# Fitting a nanobody to a TadE-like protein

The target is a TadE-like domain-containing protein from *Polymorphobacter multimanifer*, possibly just one domain of it.

Target sequence: MMLFLTGTIQYGFMMFTYNSMLTAARAGARFAALGGANNAAVTTMVQGLLPGWVAPGDIEVTSSVVNGNQVRVNVTIPASASTVLRFGPMPETLRADVVMLQES

Starting nanobody: QVQLQESGGGLVQPGGSLRLSCAASGSISSIDIMGWYRQAPGKQRELVAAIAKNGLTFYADSVKGRFTISRDNAKNTVYLQMNSLKPEDTAVYYCTAFSETTGINYWGQGTQVTVSS

Computed backbone of the complex, before any changes:
């Protein structure tokens, strides 16, 4: 009973964290698509939107222009950073990846 | 729709100070990030400062230590305190806001800041 409850709580933290990563990547991509926002700006915005249990030092953010007219934002964390409980197997990393058309 | 209204721009001498305000109104949901872009004539638009809902701030290297961004969540208003202004800070300053709920960035009309003797 307690082991299954602990695993459910771990999964809940990981899913919430992953959804937050998608939201943060979309926000970062919107700002980057407006122009004038560099990788440091996007990183700060992403860090500002992730849950408090994700340490800022665990958050890897990249922002780049692809295909000449698209902005790609990738947010990667170790999966262990997505939860306060570590029960059972988990992937090595969680990754959110968003592409948006660049405004001129 | 969300409307952003900037105020506080104007003409100021080098070394002077200005405080920009941007109030959000309309059919607003939770606004997640607010910030300021600027654009000088003939230059590309630059993100100057931003503040996330958890209070984390970003500043462009050119304004670090001179500008301070703050947010009043009760009024849905963001402020940009600009100190030690230089002629290079002359630009139209645009307020922007991002809403996670809509996925849209909203823009103000811009306010002119001119730093000249």
């Amino acid at each position: 009973m307690m082991l299954f409850l602990t695993g459910t709580i771990q999964y809940g933290f990981m899913m919430f964290t992953y959804n937050s990563m998608l939201t943060a990547a979309r926000a970062g991509a919107r700002f980057a698509a407006l122009g004038g926002a560099n990788n440091a700006a996007v990183t700060t915005m992403v860090q500002g939107l992730l849950p408090g249990w994700v340490a800022p030092g665990d958050i890897e953010v990249t922002s780049s222009v692809v295909n000449g007219n698209q902005v790609r934002v990738n947010v990667t964390i170790p999966a262990s950073a997505s939860t306060v409980l570590r029960f059972g197997p988990m992937p090595e990393t969680l990754r959110a990846d968003v592409v948006m058309l660049q405004e001129s | 729709q969300v409307q952003l209204q900037e105020s506080g721009g104007g003409l100021v001498q080098p070394g002077g100070s200005l405080r920009l305000s941007c109030a959000a109104s309309g059919s607003i949901s939770s606004i997640d990030i607010m910030g300021w872009y600027r654009q000088a004539p003939g230059k590309q638009r630059e993100l100057v400062a931003a503040i996330a809902k958890n209070g984390l701030t970003f500043y462009a290297d050119s304004v670090k230590g001179r500008f301070t961004i703050s947010r009043d969540n009760a009024k849905n208003t963001v402020y940009l305190q600009m100190n030690s202004l230089k002629p290079e800070d002359t630009a139209v300053y645009y307020c922007t806001a991002f809403s996670e709920t809509t996925g849209i960035n909203y823009w103000g009309q811009g306010t002119q800041v001119t730093v000249s003797s």

All structures and binding outcomes here are computed predictions, not measurements. Numbering runs sequentially along each chain, without an antibody scheme.

The nanobody sits across two target helices and the loop between them. Its CDR3 lies along the helix bearing Arg30 and Phe31, while CDR2 covers the one running from Ala40 to Leu49. CDR1's Ile33 touches both, and framework residues Tyr37, Arg45 and Leu47 hydrogen-bond to the target backbone in and near the loop.

Each variant mutates the best design so far, the incumbent, and is compared with it.

## 1. Ile104Tyr

Ile104Tyr, in CDR3, leaves predicted binding about the same. Either side chain merely grazes target Arg30, so the ring seems to find little to hold. The incumbent stays.

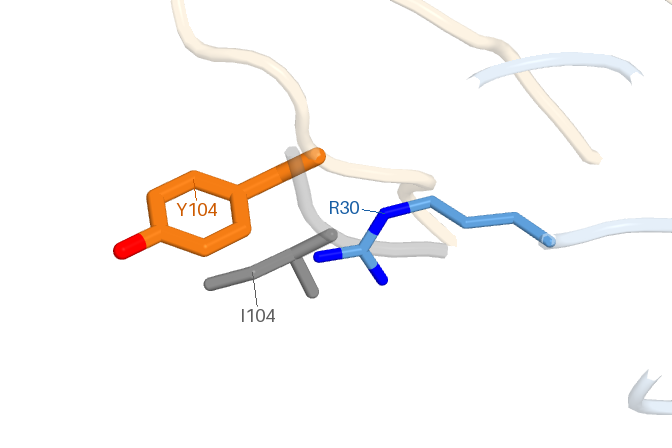
Ile104Tyr beside target Arg30, with the old side chain gray, the new one orange and target residues blue. Dashes in these pictures mark polar contacts in a single prediction; the text counts only contacts that most of the models share.

## 2. Phe98His

Phe98His, in CDR3, brings a large predicted loss. Phenylalanine rests against target Ala27, Arg30 and Phe31, whereas the variant cannot be placed reliably. Histidine's smaller, polar ring probably covers this patch poorly.

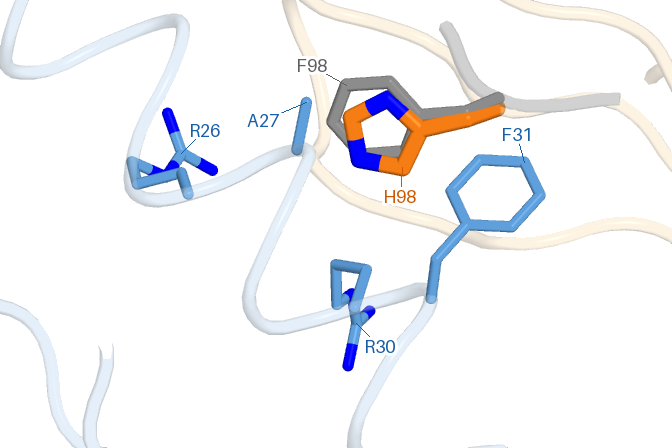
Phe98His overlaid on the earlier pose, with target Arg26, Ala27, Arg30 and Phe31.

## 3. Ile33Ala and Phe58Tyr

Together, Ile33Ala in CDR1 and Phe58Tyr in CDR2 are predicted to weaken binding sharply. Ile33 bridges target Phe31, Met45 and Leu49, and Phe58 covers target Ala40, Ala41 and Thr44. No dependable pose emerges. Stripping hydrophobic bulk from position 33 is a plausible cause, but the added hydroxyl could also matter.

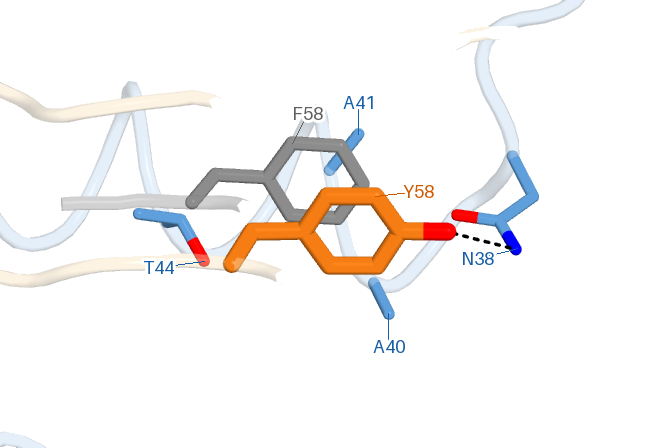
Phe58Tyr near target Asn38, Ala40, Ala41 and Thr44.

## 4. Asn105Lys

A large predicted loss follows Asn105Lys in CDR3. Asparagine leans on target Leu34, while lysine leaves the docking uncertain. A long, positive side chain may be unwelcome beside that leucine and the target's nearby Arg30.

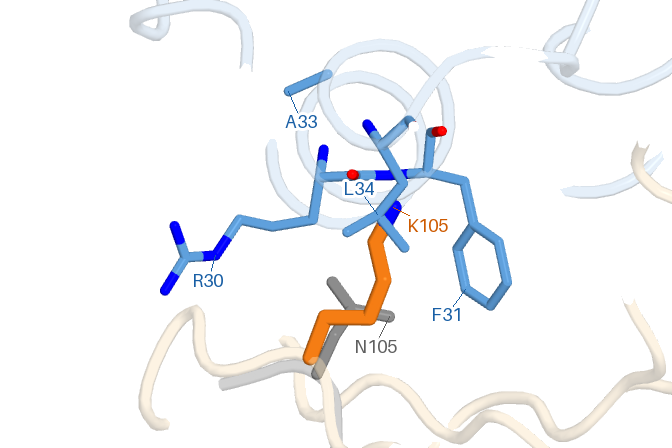
Asn105Lys overlaid on the earlier pose, with target Arg30, Phe31, Ala33 and Leu34.

## 5. Gly103Tyr

Gly103Tyr, also in CDR3, is predicted to weaken binding. The glycine backbone hydrogen-bonds to target Arg30, and the variant has no trustworthy pose. A bulky side chain may disturb a loop shape that glycine's flexibility allows.

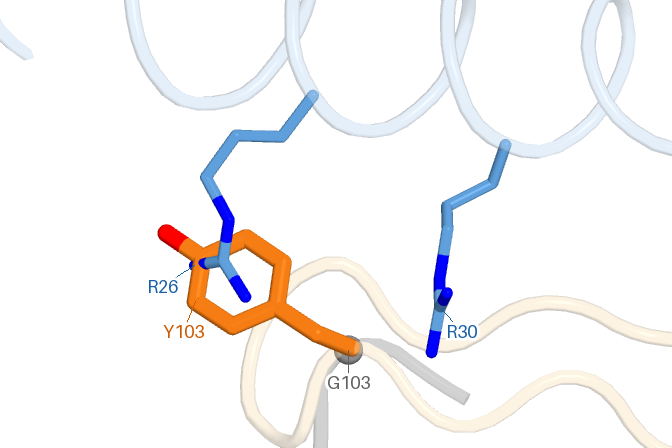
Gly103Tyr overlaid on the earlier pose, with target Arg26 and Arg30.

## 6. Ala50Tyr

With Ala50Tyr in CDR2, the result is a predicted loss. Alanine only brushes target Met45, and tyrosine yields no reliable complex. Light contact need not mean spare room: the ring may simply be too big.

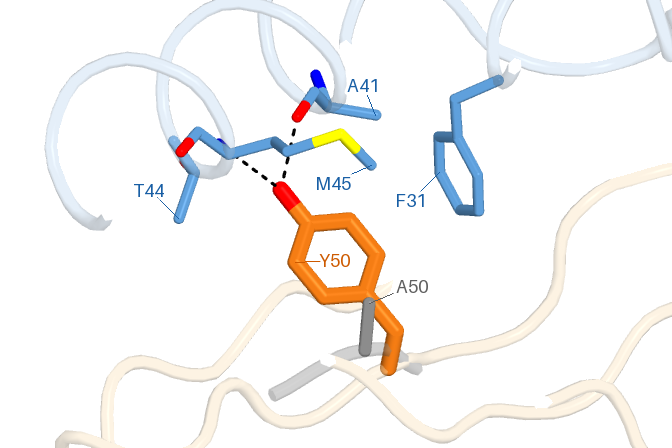
Ala50Tyr among target Phe31, Ala41, Thr44 and Met45.

## 7. Ala50Lys and Phe98Asn

Combining Ala50Lys with Phe98Asn is predicted to weaken binding. The pose becomes uncertain, and either mutation could be responsible. Lysine brings bulk and charge near target Met45, while asparagine removes the ring that covers target Ala27, Arg30 and Phe31.

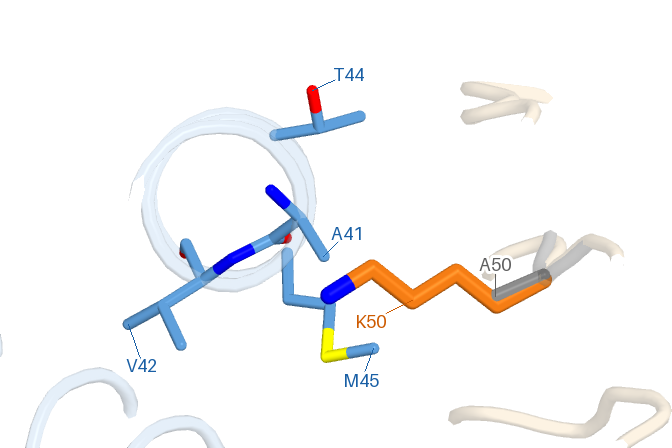
Ala50Lys overlaid on the earlier pose, with target Ala41, Val42, Thr44 and Met45.

## 8. Ala52Met and Ile104Gln

Ala52Met in CDR2 and Ile104Gln in CDR3 give a predicted gain. Alanine reaches only target Gly48, but methionine also reaches Thr44 and Met45. Gln104, like isoleucine, just skims target Arg30.

The wider coverage is the likelier explanation, though neither mutation is isolated here. The gain comes despite lost hydrogen bonds from binder Tyr37 to target Gly35 and binder Glu100 to target Thr23, and lost contact between binder Asn105 and target Leu34. Both mutations enter the incumbent.

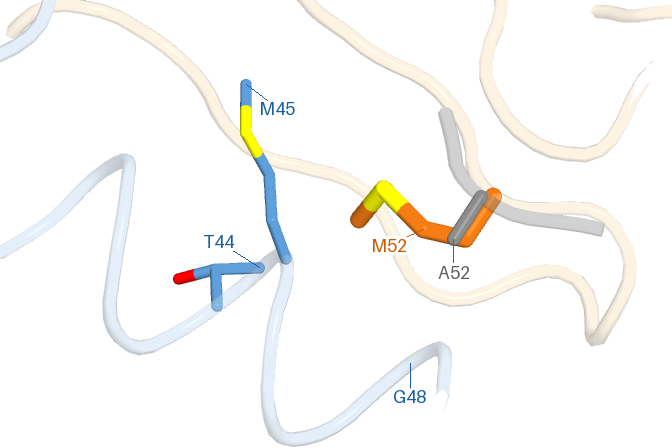
Ala52Met against target Thr44, Met45 and Gly48.

## 9. Phe98Tyr

Phe98Tyr is predicted to strengthen binding and is carried forward. Tyrosine keeps the ring against target Ala27, Arg30 and Phe31. Elsewhere, binder Tyr37 loses its hydrogen bond to target Phe31, and binder Asn105 loses a contact with Arg30. A hydroxyl might suit the arginine's polar surroundings, but the contacts do not explain the gain.

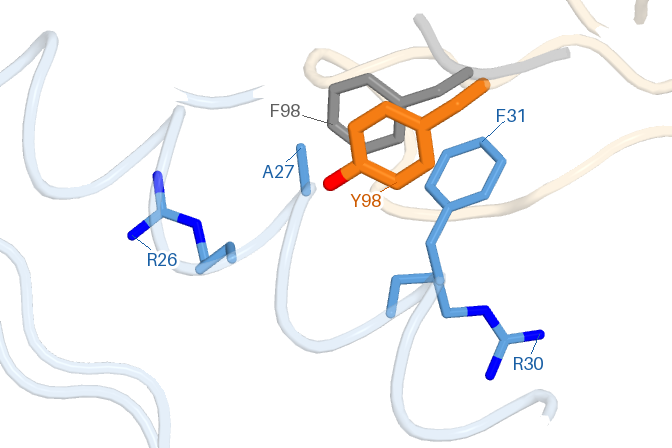
Phe98Tyr beside target Arg26, Ala27, Arg30 and Phe31.

## 10. Phe58Trp and Tyr98Phe

Pairing Phe58Trp with Tyr98Phe produces a predicted loss. Trp58 still covers target Ala40, Ala41 and Thr44, and Phe98 touches the same residues as tyrosine. Binder Tyr37 even regains its bond to target Phe31 and touches Leu34. Undoing the previous gain could account for the result, leaving tryptophan's own effect unclear.

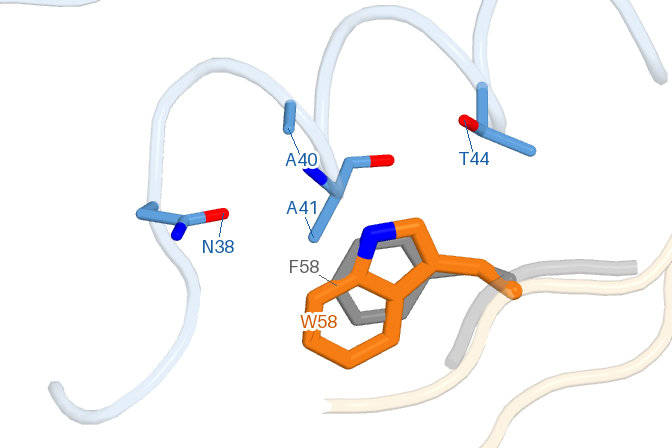
Phe58Trp near target Asn38, Ala40, Ala41 and Thr44.

## 11. Asn54Thr

Asn54Thr, in CDR2, is predicted to weaken binding greatly. Asparagine lies against target Gly48 and hydrogen-bonds to its backbone, whereas threonine hardly makes contact. The shorter, branched side chain apparently cannot reach as the amide does.

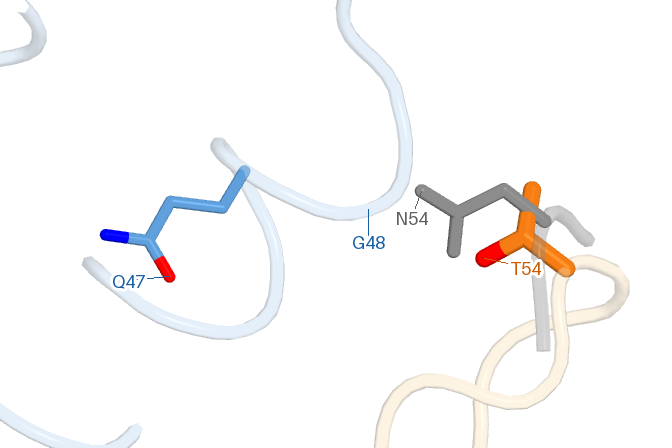
Asn54Thr beside target Gln47 and Gly48.

## 12. Lys53Phe and Phe58Val

The CDR2 mutations Lys53Phe and Phe58Val cause a large predicted loss. Lysine rests on target Leu49, but Phe53 finds no lasting partner. Val58 keeps target Ala41 and adds Met45, while giving up Ala40 and Thr44.

Binder Met52 also loses target Thr44 and Gly48, and binder Ile33 loses Met45. New contacts with target Phe31 and Leu34 suggest a shifted fit that fails to compensate.

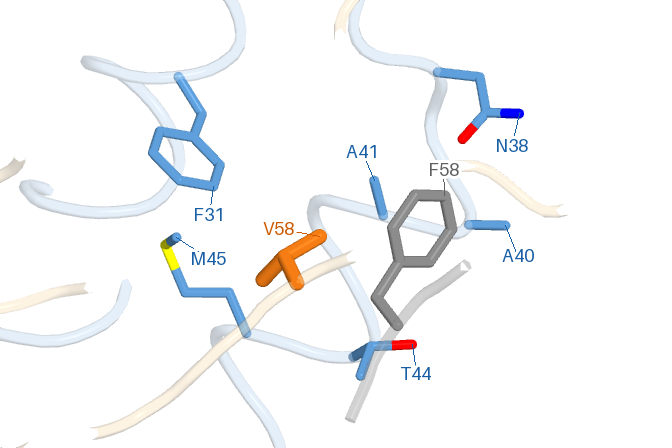
Phe58Val with target Phe31, Asn38, Ala40, Ala41, Thr44 and Met45.

## 13. Met52Trp and Leu56Gln

Predicted binding falls steeply with Met52Trp and Leu56Gln, both in CDR2. In the incumbent, Met52 spans target Thr44, Met45, Gly48 and Leu49, and Leu56 covers Thr44, Gln47 and Gly48. The variant has no convincing pose. Rigid tryptophan may crowd the helix, glutamine may be too polar, or both.

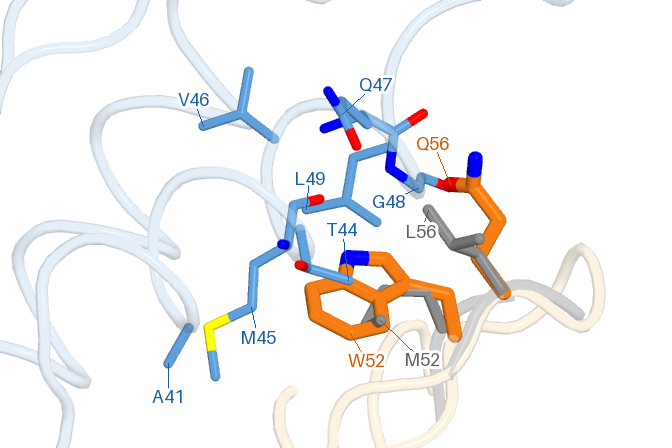
Met52Trp and Leu56Gln overlaid on the earlier pose, with target Ala41 and Thr44 through Leu49.

## 14. Lys53Leu and Gly103Leu

Lys53Leu with Gly103Leu amounts to a predicted loss. Leu53 fails to keep lysine's contact with target Leu49. Gly103 by now only grazes target Arg30, while Leu103 reaches Arg26, and binder Asn105 regains target Leu34. These additions evidently fall short, perhaps because lysine's reach or glycine's flexibility matters more.

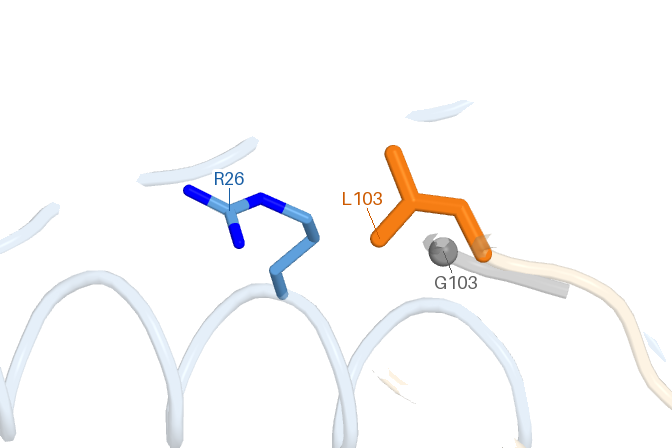
Gly103Leu next to target Arg26.

## 15. Met52Ser

Met52Ser is predicted to weaken binding substantially. Of methionine's four target partners, serine retains only Gly48. Binder Leu56 also loses target Thr44, and binder Tyr98 loses Phe31, despite new contacts from binder residues 37, 47 and 50. This single mutation supports the idea that position 52 needs a long, nonpolar side chain.

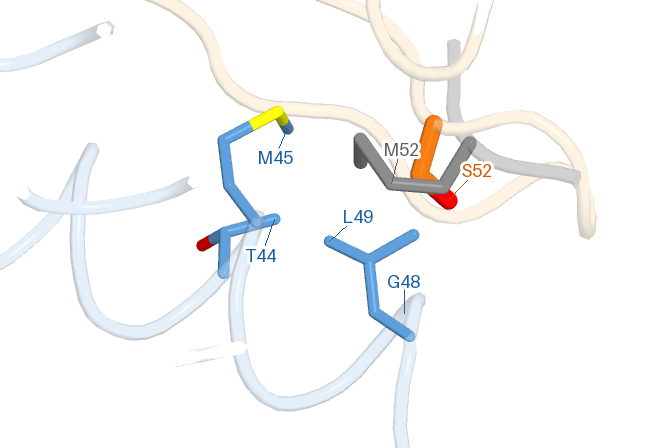
Met52Ser beside target Thr44, Met45, Gly48 and Leu49.

## 16. Asp32Asn

Asp32Asn, in CDR1, yields a predicted gain and joins the incumbent. Aspartate has only a glancing contact with target Leu49 at this stage, whereas asparagine settles against it. Binder Asn105 also recovers target Leu34. A neutral amide of similar size is probably easier to hold beside leucine than a charged carboxylate.

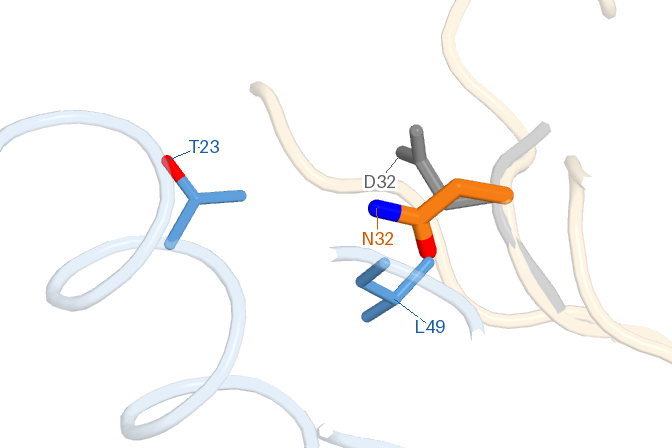
Asp32Asn with target Thr23 and Leu49.

## 17. Thr57Trp and Tyr98Asn

Thr57Trp in CDR2 and Tyr98Asn in CDR3 lead to a large predicted loss. Threonine only skirts target Thr44, while tyrosine covers Ala27, Arg30 and Phe31. The variant cannot be docked with confidence. Losing the ring fits earlier results at position 98, though tryptophan may contribute.

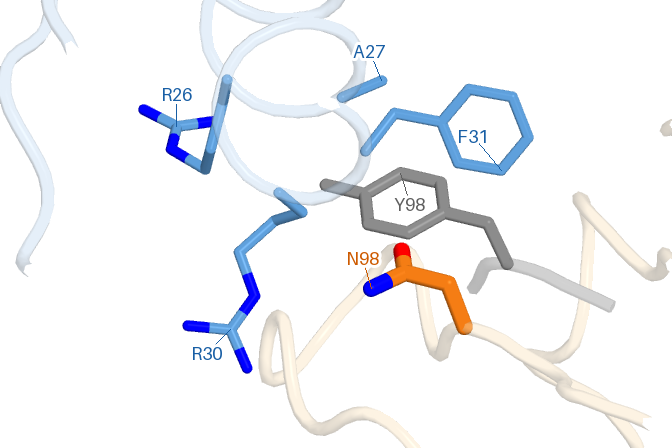
Tyr98Asn with target Arg26, Ala27, Arg30 and Phe31.

## The resulting design

The best design is variant 16, carrying Asp32Asn, Ala52Met, Phe98Tyr and Ile104Gln. It shows a large predicted gain over the start and has a confidently modelled interface.

Final sequence: QVQLQESGGGLVQPGGSLRLSCAASGSISSINIMGWYRQAPGKQRELVAAIMKNGLTFYADSVKGRFTISRDNAKNTVYLQMNSLKPEDTAVYYCTAYSETTGQNYWGQGTQVTVSS

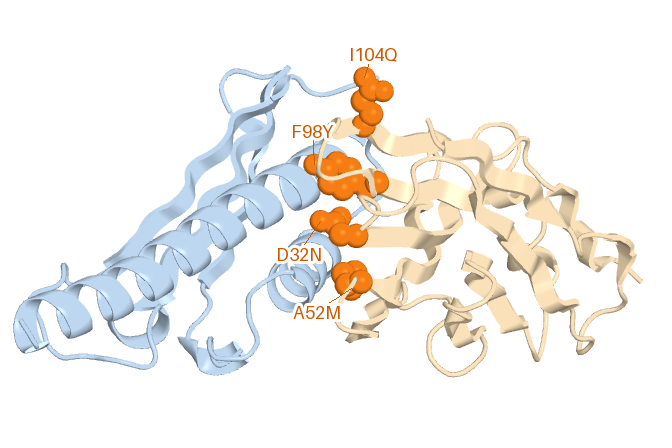
The final complex, with the target pale blue, the binder pale orange and side chains that differ from the start as orange spheres.

## What this target wants

The predictions favor close, largely nonpolar coverage of both helices. Binder position 98 does best with a six-membered ring, preferably tyrosine, over target Ala27, Arg30 and Phe31. Position 52 favors flexible methionine across target Thr44, Met45 and Gly48. Binder Ile33, Leu56 and Phe58 supply further hydrophobic contact, although they were changed only in pairs.

At the edges, the models prefer asparagine at binder positions 32, 54 and 105, near target Leu49, Gly48 and Leu34 respectively. Asn54 keeps its contact in the final model, though not its hydrogen bond. The unmutated framework contributes too: Arg45 and Leu47 hydrogen-bond to the backbone of target Leu34 and Gly36, and Arg45 forms a salt bridge with target Glu103.

The predictions argue against bulk at binder positions 50 and 103, small polar residues at 52 and 98, threonine at 54 and lysine at 105. Hydrophobic replacements for Lys53 appear only in losing pairs, while position 104 seems the most tolerant.